The target is universal stress protein, with this sequence: MYAHLLLSTDGSEVAKNGLRHGIALAKALKAKVTVIAVTEPLPIDYGSGHASGWIPSQHEMDVFDAASKQRAGNFLDQARGMAEQAGISAELLHVPNAHPATTIIATAKSGGCDLIVMGSHGRRGLKKLFLGSQTSEVLADGSVPVLVVHNEQK

The starting design is an 89-residue minibinder: DEMMDRILDFFYVLFKLYLDLGYDPDDPFITSLHFPMEDGSSYDFTMTAYKGEITFRVDVYDPDGKLVEYYDIYYDGKDLYVYRYEVDN

Predicted complex (target, then binder):
């Protein structure tokens, strides 16, 4: 029996489906819910801190950070609405400029979450491949049980 | 095994929630639970619901992460059928 669920969202329909199941499960179990949105850092060209490649200015970093915060806020607002509709409260957390899998695991441990609930498809990179990679990293590194929802709703 | 029974009961709760959420049975619903053990071994429990049929798959990994055993579990609405397989021959 689980007492504190960590749910993740990246704004995708698959992640929203995972949220819907995680919230319903939390209600059935009378468990606490934390919803996390992890936004990744601005991509930078490999191996070129000095080369003639692109390096973002502070202004570009600030614009990127603001956009990331707005996107995460939208995802978390959707999660809040879903939790409210189900009659439960949820803690909402945005972690900027971080690697999703390691951050999800670390947050579960530090927050005392005893189950992680994830969808199988996010919005990063090649949809199929990246969704598998993030979930695979959480499963491989996690000492916390992980429930994965693999629904391919069209 | 009491752990197995508890996890199967958990999956029946998930299945009831799946039905209550109004999913189309013509769309596959797949959910899996990765359950790590203190000795470093782990279990992967997978439920698939599709067109009114439910199957369970259990994969057992040793502490090195190697698949050593698996089960196919089928519930026809009345009886539970369990088929056990070993990986290393």

All structures and binding effects described here are computed predictions, and none should be taken as an experimental result.

Is the effect of T to W at binder position 31 on affinity positive, negative, or null? Null, by prediction. In the binder's first strand, T31 hydrogen-bonds to the backbone of target V148, whereas W31 lies against target L147 and V149. The new nonpolar contact may just repay the lost bond. The starting design remains the incumbent, the best design so far and the basis for the next trial.

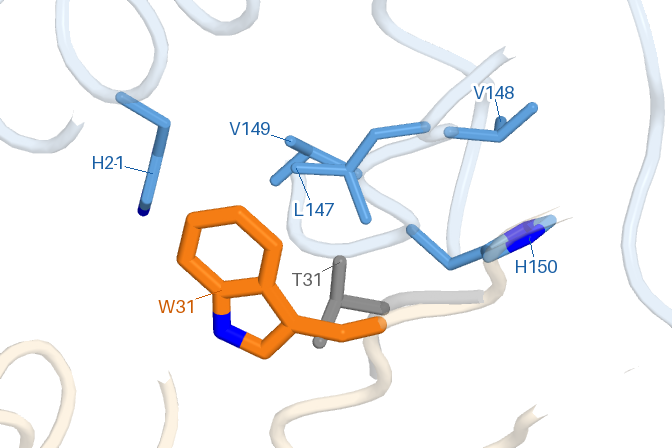
T to W at position 31, with the old side chain gray, the new one orange, and target residues including L147, V148 and V149 blue. The close-ups each come from a single predicted structure, whose polar contacts are dashed; a bond that most other predictions lack is treated as absent in the text.

Could Y to R at position 23 weaken the interaction with the target? Unlikely; it is expected to stay similar. The binder's loop residue Y23 touches target H21 and hydrogen-bonds to it. Arginine instead forms a salt bridge with target E152, but sits near the like charge of target R20, and binder T31 loses its hydrogen bond. Gains and losses plausibly cancel, and tyrosine stays.

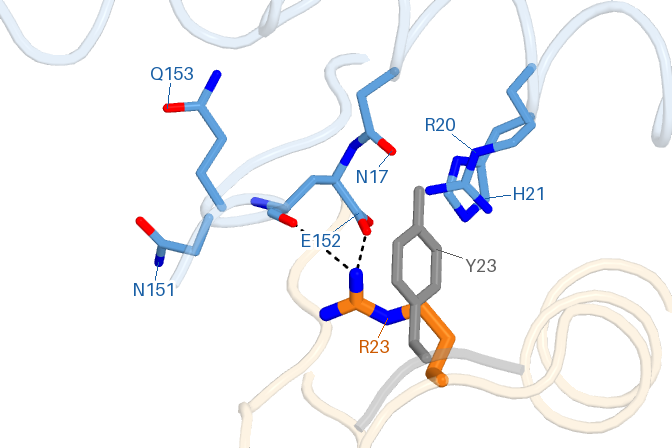
Y to R at position 23, near target R20, H21 and E152.

What is the call on L to F at position 14: keep, cut, or indifferent? Cut; predicted binding worsens sharply. From the binder's first helix, L14 rests on target L25 and L147. With phenylalanine, the binder cannot be placed reliably on the target. The ring is also hydrophobic, so its greater bulk and flat shape are the likelier problem.

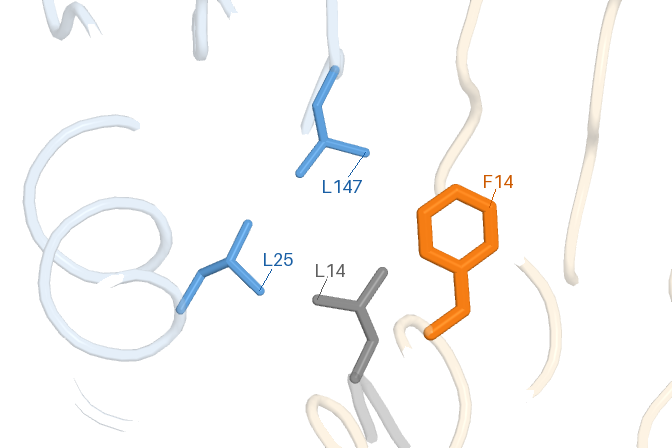
L to F at position 14, beside target L25 and L147.

Does the variant with Y to S at position 23 bind more tightly than the incumbent? No, it is modelled to bind about as tightly and is set aside. The short serine gives up tyrosine's hold on target H21 and finds no lasting partner, while binder T31 again loses its hydrogen bond. Two neutral replacements suggest that Y23 contributes little overall.

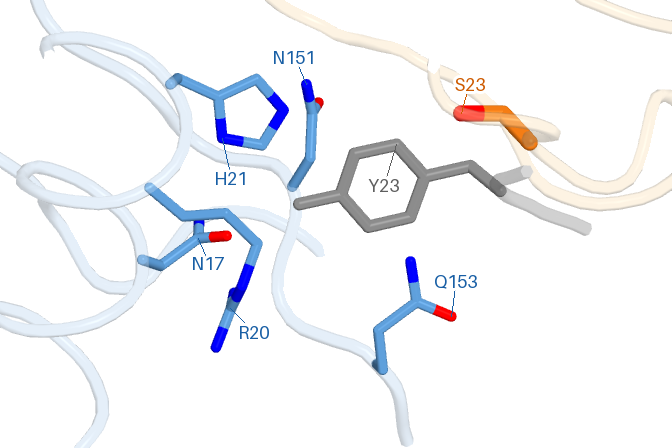
Y to S at position 23, near target R20, H21 and N151.

How would S to T at position 32 change the interaction with the target? It is predicted to strengthen it, making this variant the incumbent. Both residues form a backbone hydrogen bond with target V148, and binder T31 loses its own bond to that residue, so the contacts do not explain the gain. Threonine branches at its beta carbon and favors extended backbones, which may steady the strand that pairs with the target.

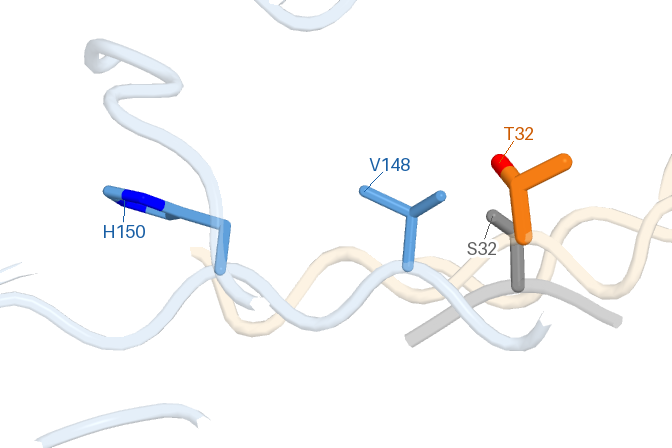
S to T at position 32, alongside target V148 and H150.

Would the variant with L to M at position 33 outcompete the incumbent for the target? No, it is expected to lose. Binder L33 sits against target L147, and the longer methionine also reaches target Y2 and L115, while binder F10 loses touch with target M1. Since F10 uses this same patch, methionine may disturb the way the two fit together.

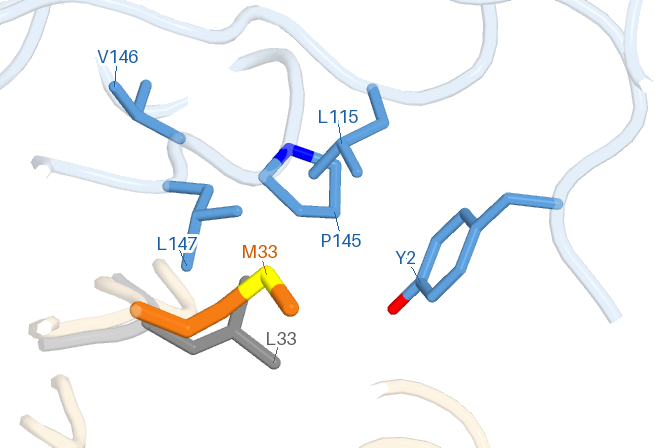
L to M at position 33, facing target Y2, L115 and L147.

Taken together, do F to E at position 29 and H to L at position 34 have a positive, negative, or null effect on affinity? Strongly negative in the prediction. In the incumbent, F29 covers target H21 and V149, while H34 touches target L139 and pairs with the backbone of target V146. The variant has no dependable bound arrangement. A charge beside nonpolar V149 could be costly, as could losing histidine's fit, but the trial cannot separate them.

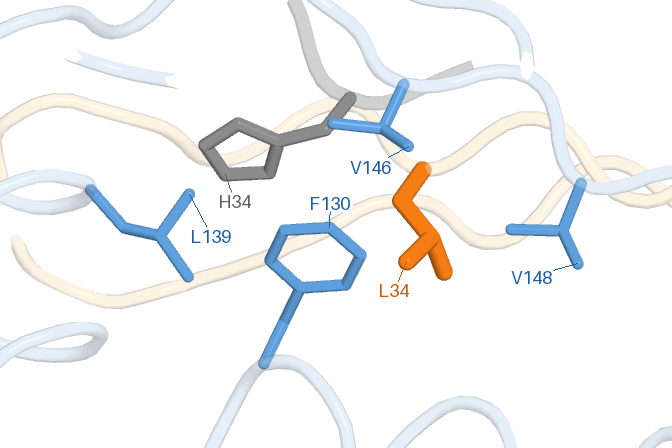
H to L at position 34, near target L139, V146 and V148.

Could T to Q at position 31, combined with L to W at position 33, weaken the interaction? Yes, it is predicted to weaken it greatly. Both original residues lean on target L147 in the incumbent, and the variant's placement is too uncertain to assign contacts. Tryptophan may be too bulky for leucine's space, although glutamine could share the blame.

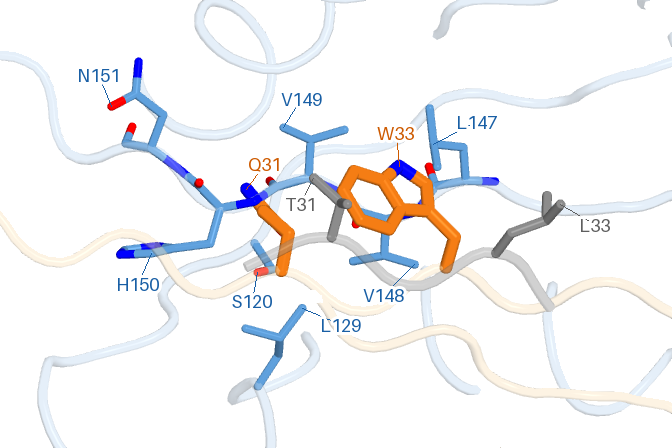
T to Q at position 31 and L to W at position 33, overlaid on the earlier design's pose near target L147, V148 and V149.

Keep, cut, or indifferent: which suits I to M at position 30? Indifferent; computed binding is flat, so isoleucine stays. Methionine preserves the backbone hydrogen bond and side-chain contact with target H150 but drops the contact with target L129, while binder T31 regains its bond to target V148. The backbone pairing may matter more here than the exact hydrophobic side chain.

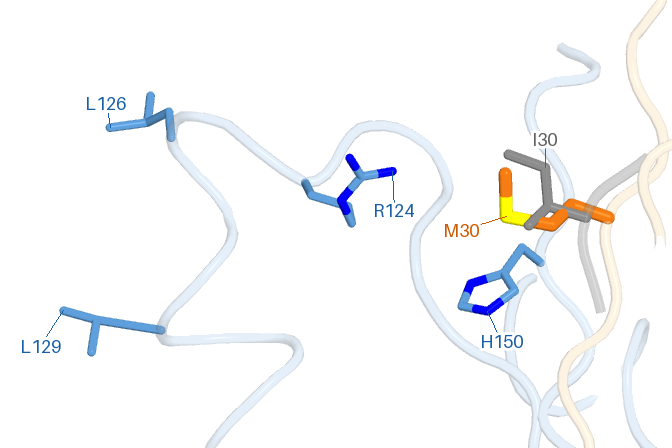
I to M at position 30, near target L129 and H150.

Does the variant with L to F at position 33 bind more tightly than the incumbent does? No, far less tightly, as modelled. Phenylalanine retains leucine's contact with target L147 and adds target Y2, L115 and P145. As with methionine, touching more residues need not mean fitting better. The rigid ring may crowd the space between the paired strands and the binder's helix.

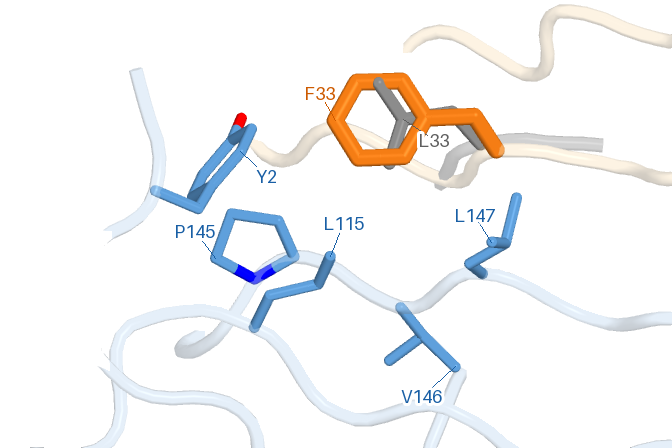
L to F at position 33, among target Y2, L115, P145 and L147.

How would T to W at position 32 alter the interaction? The prediction leaves it about unchanged, and threonine is retained. Tryptophan keeps the backbone bond to target V148 and lays its ring on target L139 and V148. Binder Y23, D27 and P28 pick up target N151, E152 and R123, respectively, but binder F10 parts from target L25 and L147. Gains at the rim may be offset by looser hydrophobic packing.

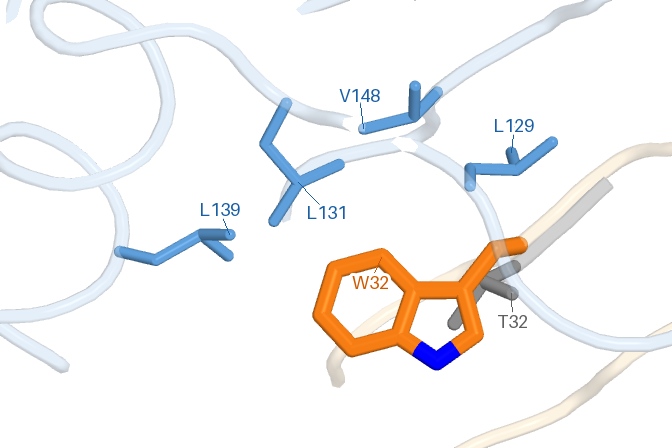
T to W at position 32, near target L139 and V148.

Would a design with L to I at position 33 outcompete the incumbent? No, it is predicted to lose by a wide margin. Where leucine nestles against target L147, isoleucine leaves the binder with no credible docked position. The two are isomers, so size cannot be the whole explanation. With the other replacements here, this points to a need for leucine's particular shape.

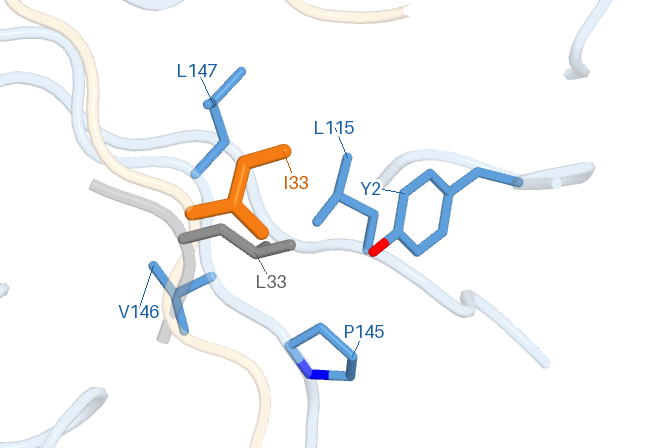
L to I at position 33, facing target Y2, L115 and L147.

Is the effect of F to Y at position 10 on affinity positive, negative, or null? Negative, with a large predicted loss. Binder F10 reaches from the first helix into a mostly nonpolar cluster of target M1, Y2, L25, L29 and L115. The tyrosine variant yields no trustworthy complex. Its only addition is a hydroxyl, which probably lacks either room or a hydrogen-bond partner in that cluster.

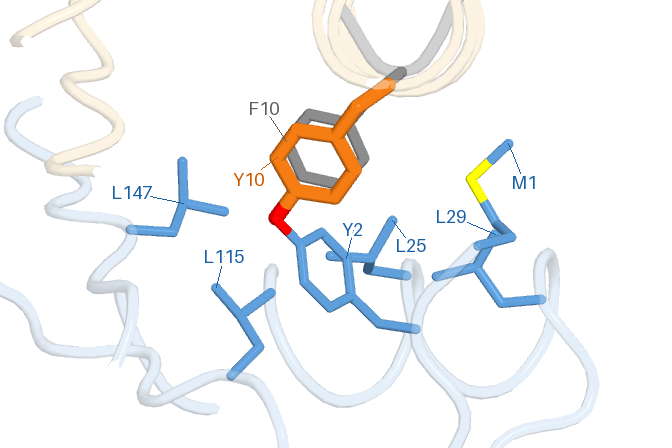
F to Y at position 10, among target M1, Y2, L25, L29 and L115.

Could L to V at position 17 weaken the interaction with the target? Unlikely; it is expected to strengthen it, and the variant becomes the incumbent. Both side chains meet A24 and L25 on a target helix, so no new partner accounts for the gain. The shorter valine may let the binder's helix settle more comfortably against the target's.

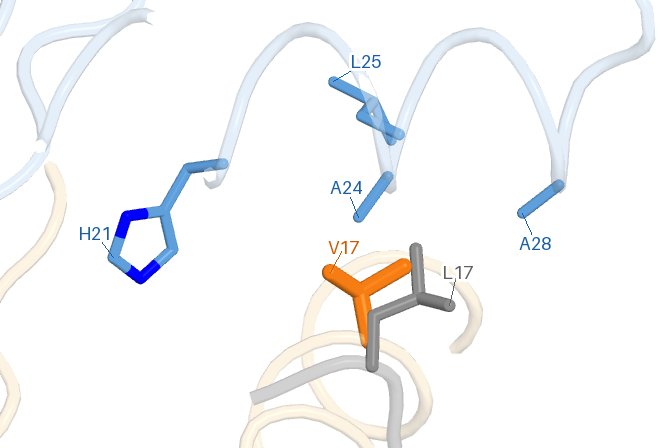
L to V at position 17, opposite target A24 and L25.

Is F to N at position 29 a case of keep, cut, or indifferent? Indifferent; modelled binding holds level, and phenylalanine stays. Its ring contacts target H21, V149 and N151, whereas asparagine hydrogen-bonds to target H21, and binder T32 gains a hydrogen bond to target H150. On this partly polar surface, a small neutral amide seems an adequate substitute for the ring.

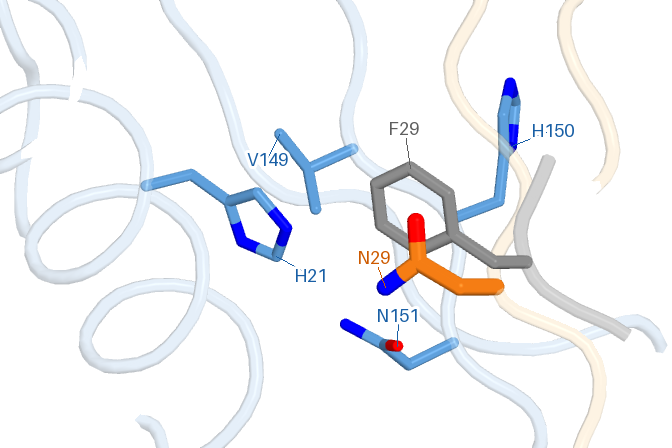
F to N at position 29, near target H21, V149 and N151.

Does the variant with F to I at both positions 15 and 35 bind more tightly than the incumbent? Yes, by prediction, and both mutations are carried forward. Neither residue at helix position 15 has a lasting target contact. In the strand, F35 rests on target P145, while I35 only grazes target Y2 and P145.

The packing also shifts nearby. Binder F10 exchanges target L115 and L147 for target L29, binder L14 leaves target L147, binder V17 gains target H21, and binder T32 hydrogen-bonds to target H150. The helix appears to reseat itself, but neither mutation can be credited alone.

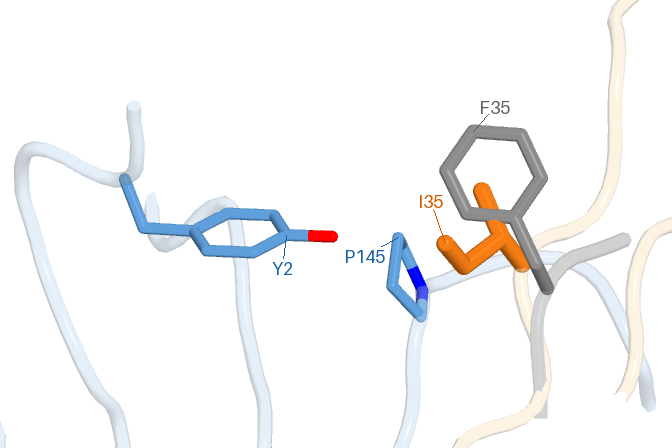
F to I at position 35, beside target Y2 and P145.

How would F to V at position 45 change the interaction? It is computed to strengthen it, giving a new incumbent. Position 45 lies in the binder's second strand, and neither residue makes steady contact with the target, so the contacts offer no explanation. An indirect effect through the binder's own packing is possible.

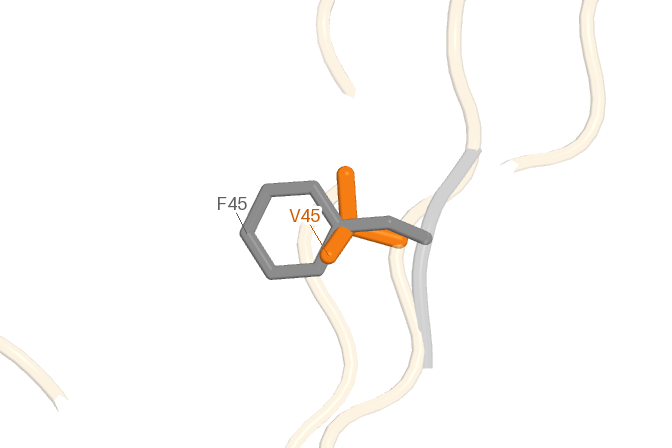
F to V at position 45, with no target residue near enough to draw.

Would F to N at position 29, made in this incumbent, let the variant outcompete it? Plausibly not; they are predicted to be evenly matched, so phenylalanine remains. Here asparagine gives up the ring's contacts with target H21 and V149 and merely brushes target R123, while binder T31 shifts from target V149 to L147. A tie even without a hydrogen bond to H21 suggests that the ring is dispensable.

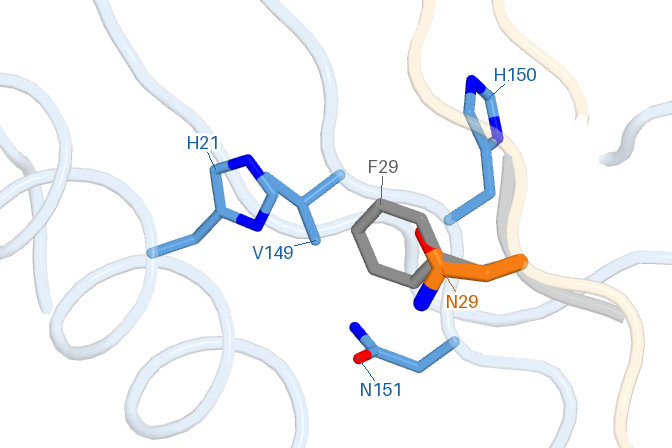
F to N at position 29, alongside target H21, V149 and H150.

The best design overall combines F to I at position 15, L to V at position 17, S to T at position 32, F to I at position 35 and F to V at position 45. It is predicted to bind far better than the start, with a confidently modelled interface, and has this sequence: DEMMDRILDFFYVLIKVYLDLGYDPDDPFITTLHIPMEDGSSYDVTMTAYKGEITFRVDVYDPDGKLVEYYDIYYDGKDLYVYRYEVDN

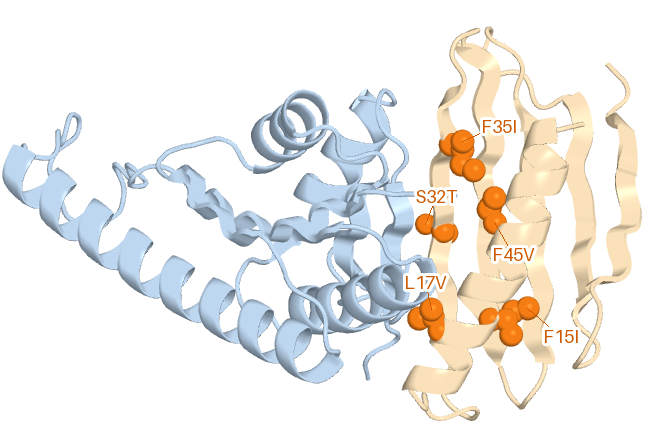
The whole final complex, with the target pale blue, the binder pale orange, and side chains that differ from the start as orange spheres.

The predictions favor a binder that pairs one strand with the target's and lays a hydrophobic helix beside it. Binder positions 30, 32 and 34 form backbone hydrogen bonds with target H150, V148 and V146, respectively, and binder P36 rests on the target loop from G142 to P145. Threonine is preferred to serine at position 32, where tryptophan does about as well. Position 33 calls for leucine against target L147: methionine fares worse, and phenylalanine and isoleucine far worse.

On the helix, the predictions favor phenylalanine at position 10 against target Y2, L25 and L29, and a compact valine at position 17 against target H21, A24 and L25, with binder V13 and L21 extending the nonpolar face. They argue against tyrosine at position 10 and phenylalanine at position 14.

Binder positions 23, 29, 30 and 31 tolerate the single mutations tried, though glutamate at 29 with leucine at 34, and glutamine at 31 with tryptophan at 33, are pairings to avoid. Where there is little or no target contact, the predictions favor smaller branched residues over phenylalanine, at position 45 and at positions 15 and 35 taken together.